# Mutations in a minibinder against a PemK/MazF family toxin

The target is a bacterial PemK/MazF family toxin from a type II toxin-antitoxin system.

Target sequence: MTRFEFGDIVLLNAFPYFHLSEVKKRPAVVLADTGDYDFIIARITSGDARDAYDFVVSSWKQCGLLLASVIRLSKIATLDKRLVLKKLGKLGSPERKKIRSHLKILFDL

Starting binder sequence: MSKKEKEKKLKIAKELRKTAKELMYFYYIEKKSGKLSEEEDDKIEDIVYEYETQYVLLDDEIKKIEKELEQ

In silico complex, binder last:
Amino acid sequence: MTRFEFGDIVLLNAFPYFHLSEVKKRPAVVLADTGDYDFIIARITSGDARDAYDFVVSSWKQCGLLLASVIRLSKIATLDKRLVLKKLGKLGSPERKKIRSHLKILFDL
Amino acid sequence: MSKKEKEKKLKIAKELRKTAKELMYFYYIEKKSGKLSEEEDDKIEDIVYEYETQYVLLDDEIKKIEKELEQ
């Protein structure tokens, strides 16, 4: 069973979309692996940051992204690990630390 | 697959990988123009990530073929 770690950057084959026959490919950051067939991720976009819950990935090349990218930390999902096409890389320790701070803000912790 | 067939596939895959990256970036620039409606932006983002995915998968295939040719 594959285990992912906090801050892993993955390319997903299918992000579930309501009542769907549509499959969208998206990069995502892993927030948690609960040790079963699922994991928890946040969406990544090539768009601009828009609110306090967005995190700009300054080191995007180093973590395997091909475009300047933003993590939308408010767009969280639990997904099947088999949707992963490839692990692209992993956020560095400073960025993982900052993401933890953003998550505390999101969840009012 | 013969060595010659692998070398032909490798050349084609490298050309496709380059094209995928160029198209990804072309649509990414269009997205960053600030002139798209929300609907247009969403559709362009789908296209951008389709080409990014093609690049990533081709890159994997290229590395696999290169490893096989070195053996």

All structures and binding effects described here are computed predictions, and none has been measured.

## 1. E45L

E45L is computed to be unfavorable. Glu45, on the binder's second helix, hydrogen-bonds to target Thr45. A leucine side chain cannot form that bond and only grazes target Arg26, Thr45 and Ser46. Binder Asp42 gains a salt bridge to Arg26, but binder Lys31 loses contact with Ser46. The starting design is retained.

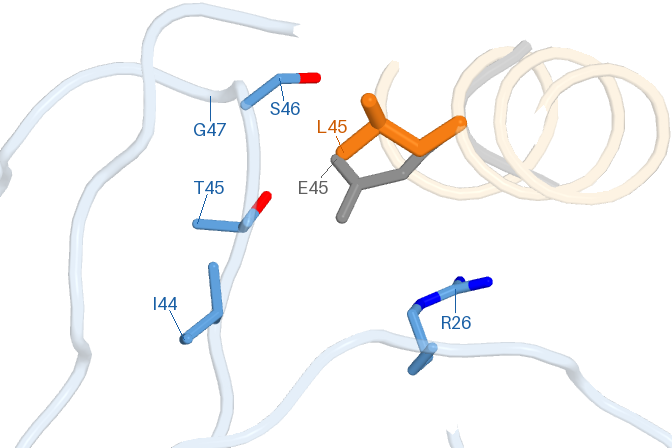
E45L near target Arg26, Thr45 and Ser46, with the old side chain gray, the new one orange and target residues blue. In every panel, a dashed line is a polar contact in that particular model; the description keeps to bonds found in a majority of the models.

## 2. E45V

Predicted affinity is lower with E45V. The mutant cannot be placed reliably on the target, so its contacts are unknown. Valine lacks the carboxylate that bonds to target Thr45, a plausible cause.

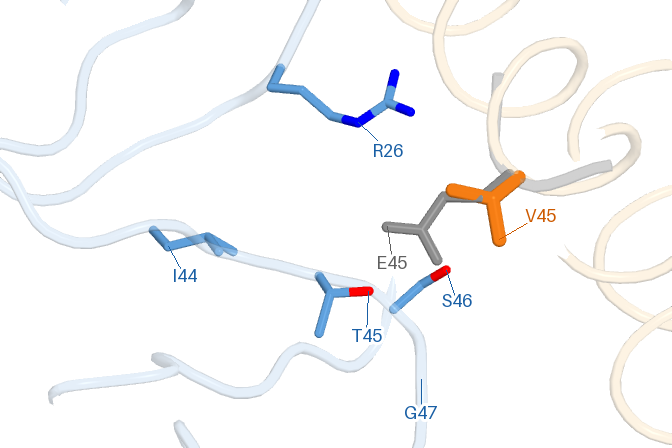
E45V with target Arg26, Thr45 and Ser46.

## 3. E45T

E45T also lowers predicted affinity. Despite its hydroxyl, threonine loses the bond to target Thr45 and merely brushes target Arg26, while binder Lys31 again leaves target Ser46. Polarity alone seems insufficient at this position.

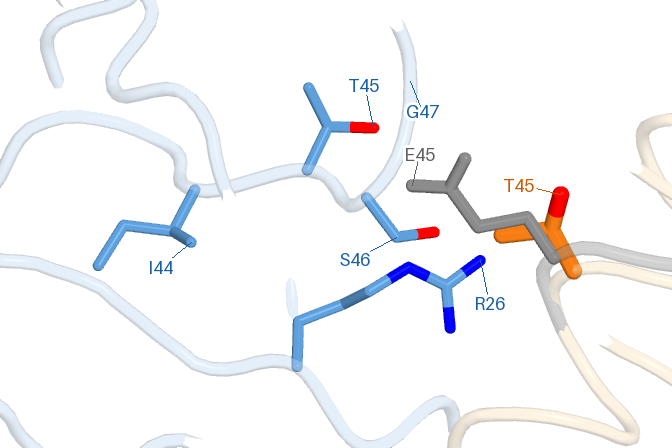
E45T beside target Arg26, Thr45 and Ser46.

## 4. Y49L, E52N and I62T

Together, Y49L, E52N and I62T leave predicted affinity about the same. Binder Tyr49 rests against target Arg26, Pro27 and Thr45 and bonds to the Ser46 backbone, whereas leucine keeps only the Arg26 contact. Binder residue 52 loosens its contact with target Leu66, and residue 62 has no stable partner in either form. New salt bridges from binder Asp41 and Asp42 to target Arg50 may offset the losses. The mutations are not kept.

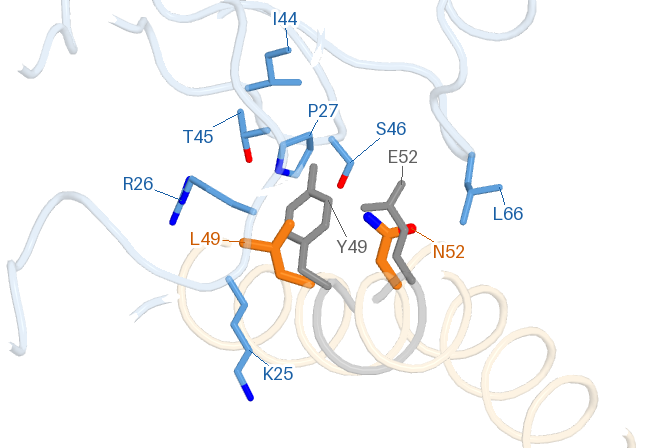
Y49L and E52N with target Arg26, Pro27, Thr45, Ser46 and Leu66.

## 5. V48P

V48P is computed to be strongly unfavorable. Binder Val48 makes only marginal contact with target Leu67, yet the mutant has no reliable bound structure. Proline lacks a backbone NH and probably distorts the second helix, which carries much of the interface.

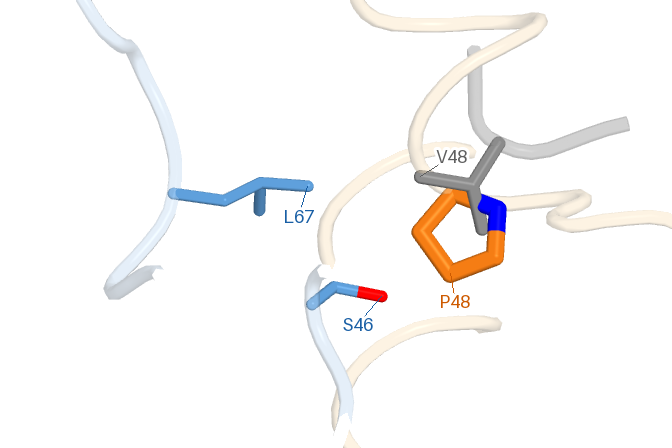
V48P near target Ser46 and Leu67.

## 6. Y25I

Predicted affinity is essentially unchanged by Y25I. Tyr25, on the binder's first helix, lies against target Leu67, and isoleucine gives up that contact. Binder Lys32 gains a hydrogen bond to the target Ser46 backbone. The tyrosine appears dispensable, but it stays.

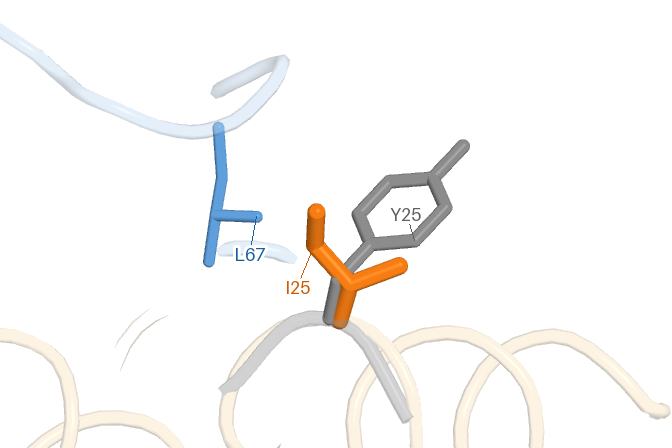
Y25I with target Leu67.

## 7. E45L, D46N and Y55F

The mutant combining E45L, D46N and Y55F has lower predicted affinity. Binder Leu45 again loses the bond to target Thr45. Neutralizing binder Asp46 replaces salt bridges to target Lys24 and Arg26 with a hydrogen bond to Arg26, while binder Phe55 preserves contact with target Leu66. E45L is unfavorable alone, so the other mutations need not be responsible.

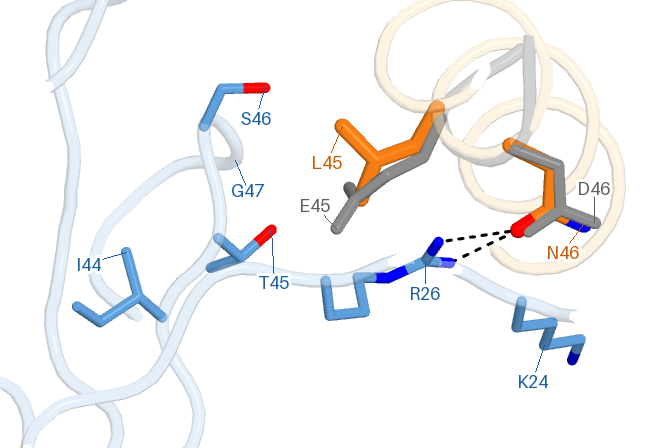
E45L and D46N near target Lys24, Arg26, Thr45 and Ser46.

## 8. D42T

D42T is computed to be neutral. Neither side chain holds a persistent target contact at this position on the binder's second helix, consistent with the outcome. Asp42 is retained.

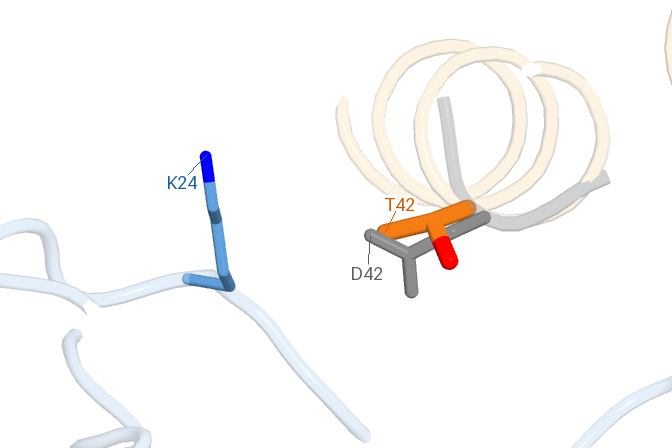
D42T with target Lys24.

## 9. Y49E and Y55I

Predicted affinity is much lower with Y49E and Y55I, and the binding mode becomes uncertain. The mutations remove the binder's aromatic rings beside target Pro27 and Leu66. Glutamate may be costly to bury against the nonpolar proline, even with target Arg26 nearby, but the two effects cannot be separated.

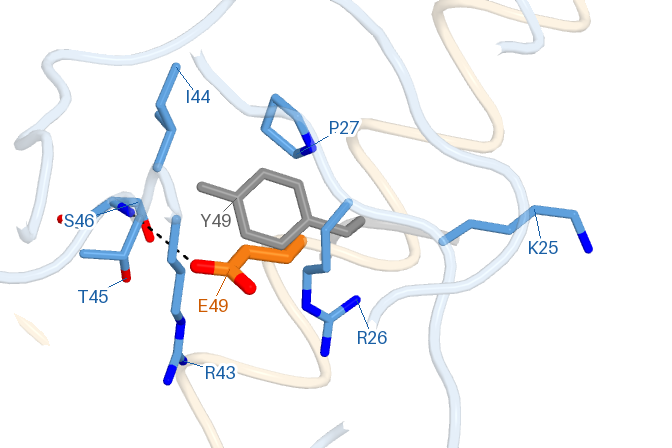
Y49E with target Arg26, Pro27, Thr45 and Ser46.

## 10. E52H

E52H is computed to be favorable, and this mutant becomes the best design so far. Both glutamate and histidine at binder position 52 contact target Leu66. A largely neutral ring may suit that hydrophobic neighbor better than a carboxylate. The contacts alone do not explain the gain, especially as binder Asp46 now sits near the like charge of target Glu22.

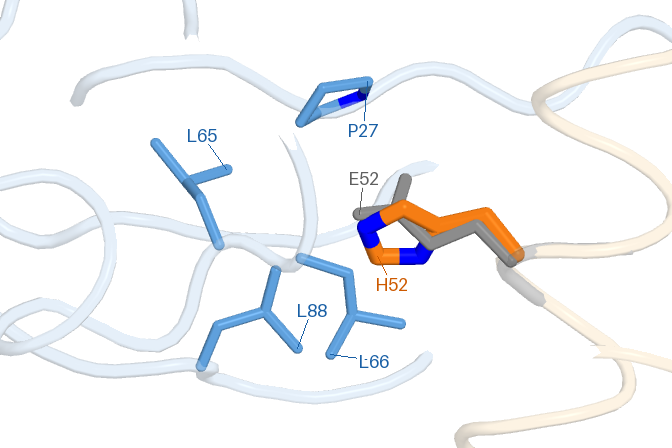
E52H among target Pro27, Leu65, Leu66 and Leu88.

## 11. Y28H, K31M and Y55F

Y28H, K31M and Y55F together make little difference to predicted affinity. Binder His28 keeps the tyrosine's contact with target Leu67 and hydrogen-bonds to the target Ser46 backbone instead of resting against that residue. Binder Met31 only skims Ser46, which lysine contacts more fully, and binder Phe55 stays against target Leu66. Additional contacts, including a salt bridge from binder Glu38 to target Arg50, bring no net benefit, and the mutations are dropped.

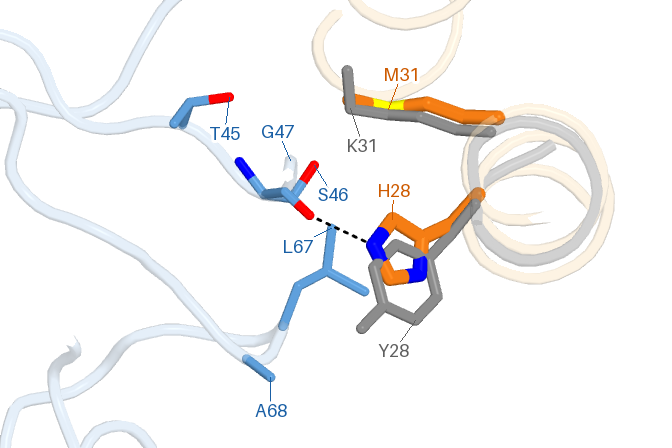
Y28H and K31M with target Thr45, Ser46, Gly47 and Leu67.

## 12. E45D and Y49M

Predicted affinity is higher with E45D and Y49M, and both are carried forward alongside E52H. In the preceding best design, binder Glu45 forms a salt bridge to target Arg26 and a hydrogen bond to target Thr45. Aspartate keeps the salt bridge, rests against Thr45 and bonds to both the side chain and backbone of target Ser46.

Binder Met49 gives up the tyrosine's bond to that backbone, but extends its packing from target Arg26 and Pro27 to Ile44, Thr45 and Ser46. Binder Asp46 also loses its close approach to target Glu22. A short acid and a flexible nonpolar chain may fit this patch well together, although neither is tested alone.

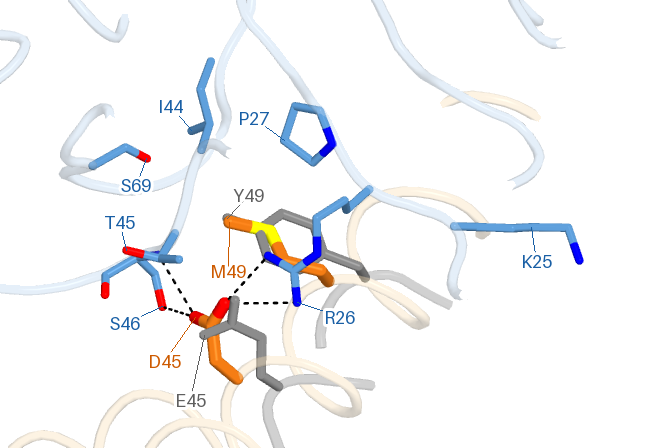
E45D and Y49M with target Arg26, Pro27, Ile44, Thr45 and Ser46.

## 13. A20S

A20S has no appreciable effect on predicted affinity and is not kept. Position 20, on the binder's first helix, makes no lasting target contact as alanine or serine.

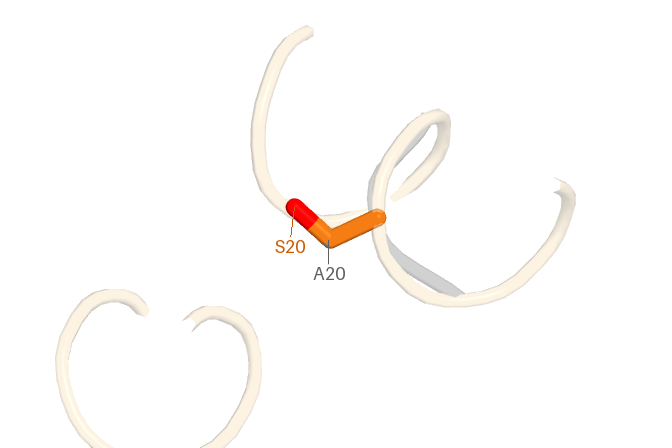
A20S, with no target residue close enough to be drawn.

## 14. K8A, K21W and K31Q

The combination of K8A, K21W and K31Q is computed to be favorable and becomes the best design so far. All lie on the binder's first helix, where position 8 remains without a target partner. Tryptophan at position 21 reaches target Leu66, adding a hydrophobic contact that lysine lacks. Binder Gln31 rests against target Ser46 and hydrogen-bonds to it, replacing the lysine's bond to its backbone.

Elsewhere, binder Asp45 gains a bond to target Thr45, while binder Asp42 and Val56 lose contacts with target Arg72 and Leu88, respectively. Trp21 and Gln31 are plausible contributors, but their shares are unresolved.

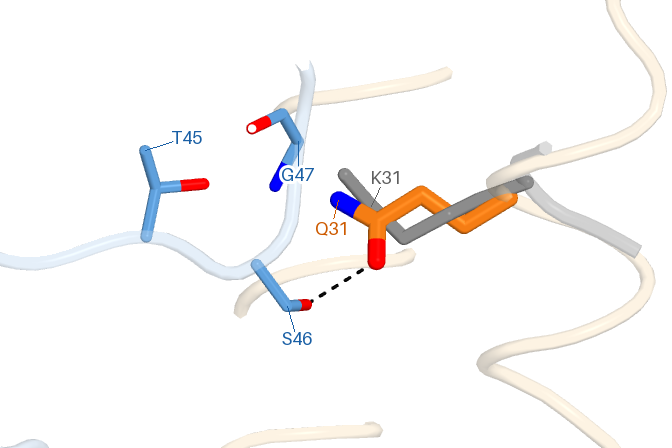
K31Q with target Thr45, Ser46 and Gly47.

## 15. K32E and D60N

K32E with D60N sharply lowers predicted affinity, leaving no dependable model of the complex. Binder Lys32 and Asp60 form salt bridges at opposite ends of the interface, to target Asp48 and Lys86, respectively. Reversing the first charge could cause repulsion, and neutralizing the second removes an ion pair. Either or both may account for the loss.

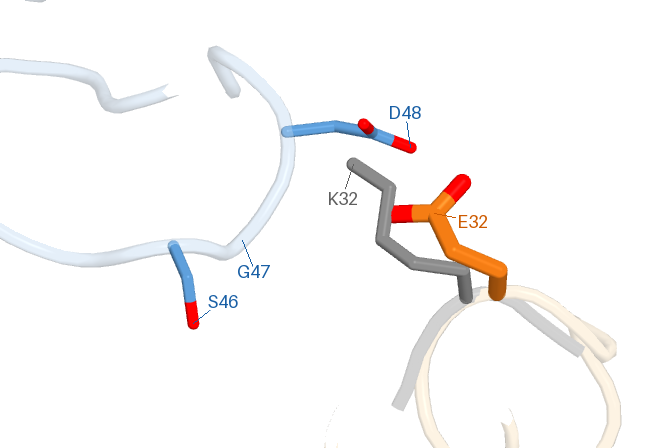
K32E laid onto the earlier design's pose, with target Ser46, Gly47 and Asp48.

## 16. M24R and Q31I

The pair M24R and Q31I is computed to be unfavorable. Binder Arg24 keeps the methionine's contacts with target Leu66 and Leu67 and adds a bond to the Leu66 backbone, but brings charge to a hydrophobic patch. Binder Ile31 loses the hydrogen bond to target Ser46, and binder Asp41 loses its salt bridge to target Arg50. These changes may outweigh the added bond.

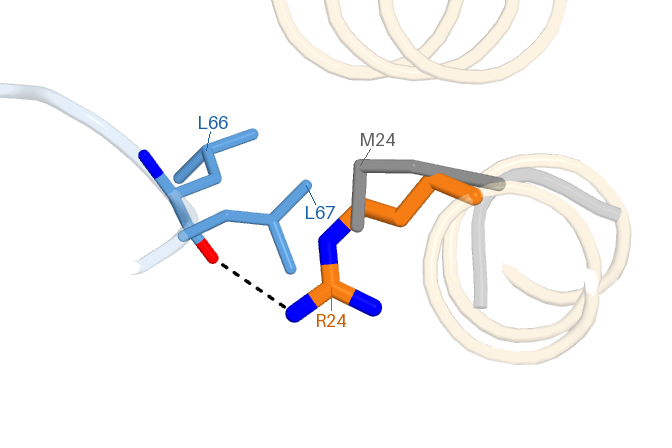
M24R with target Leu66 and Leu67.

## 17. Y55H

Predicted affinity holds steady with Y55H. Histidine lies against target Leu66 as tyrosine does, suggesting that a smaller ring suffices at this binder position. Tyr55 is retained.

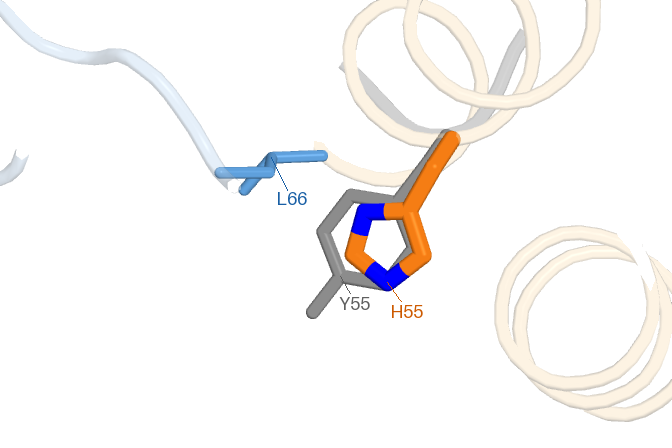
Y55H beside target Leu66.

## 18. Q31S, M49L and Y55R

Q31S, M49L and Y55R are together computed to be highly unfavorable, and the bound arrangement is unresolved. They alter binder contacts with target Ser46, the Arg26–Pro27 patch and Leu66. Serine has less reach than glutamine, and arginine brings charge toward a leucine. Binder Leu49 is tolerated in mutant 4, in a different context, so it cannot be singled out.

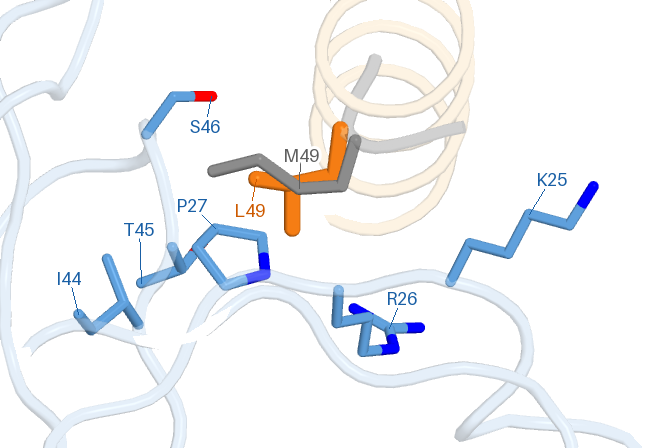
M49L with target Arg26, Pro27, Ile44, Thr45 and Ser46.

## 19. E22A

E22A is neutral in predicted affinity and is not adopted. Position 22, on the binder's first helix, has no consistent target contact before or after. Binder Tyr25 regains contact with target Leu67 without an evident benefit.

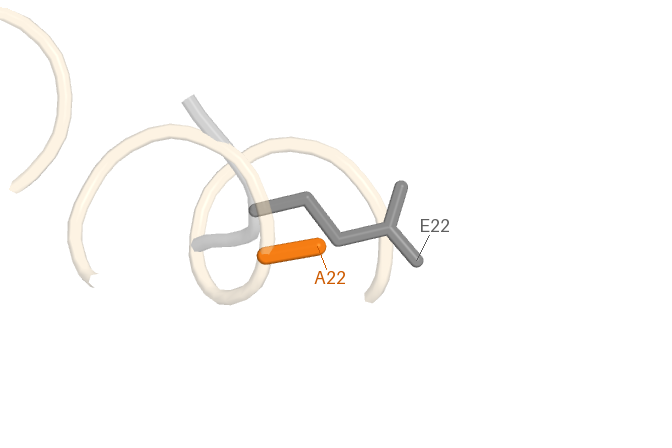
E22A, with no target residue near enough to be shown.

## The final design and what the target favors

The best design overall is mutant 14, which carries K8A, K21W, K31Q, E45D, Y49M and E52H. Its interface is modelled with confidence, and its predicted affinity is much higher than that of the starting design.

Final binder sequence: MSKKEKEAKLKIAKELRKTAWELMYFYYIEQKSGKLSEEEDDKIDDIVMEYHTQYVLLDDEIKKIEKELEQ

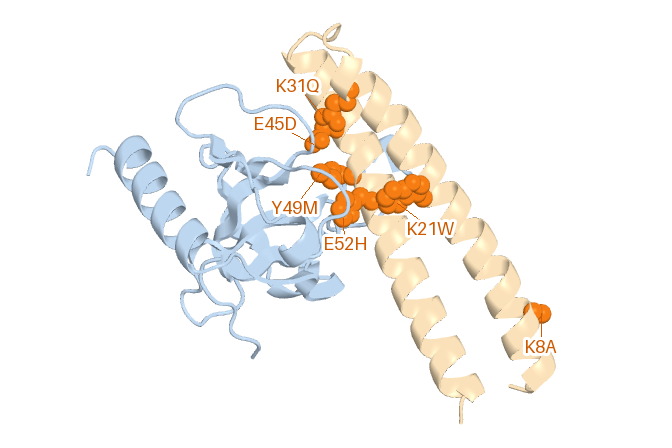
The final complex, with the target pale blue, the binder pale orange and side chains that differ from the start as orange spheres.

At the center of the interface, the predictions favor an acid at binder position 45, facing target Arg26, Thr45 and Ser46. The preferred pairing is aspartate there with a flexible, nonpolar methionine at position 49, spread over Arg26, Pro27, Thr45 and Ser46. Binder Gln31 supplies another polar partner for Ser46, though its own contribution is not isolated.

Around target Leu66 and Leu67, the predictions favor nonpolar or aromatic side chains, supplied by binder Trp21, Met24, Tyr28, His52 and Tyr55. His52 is the only replacement shown to help on its own, and in the final model it also contacts target Leu65 and bonds to the Leu66 backbone. Binder Thr53 and Val56 extend the packing to target Leu11.

Complementary charges surround this core. Binder Lys32 pairs with target Asp48, binder Asp60 with target Lys86, binder Asp46 with target Arg26, and binder Asp41 and Asp42 with target Arg50.

The predictions disfavor leucine, valine or threonine at binder position 45 and proline at position 48. They also argue against disrupting the Lys32 and Asp60 salt bridges together. Glutamate at position 49 and arginine at 24 or 55 warrant caution, although each appears only in an unfavorable combination. The single mutations tested at binder positions 20, 22, 25 and 42 make little predicted difference.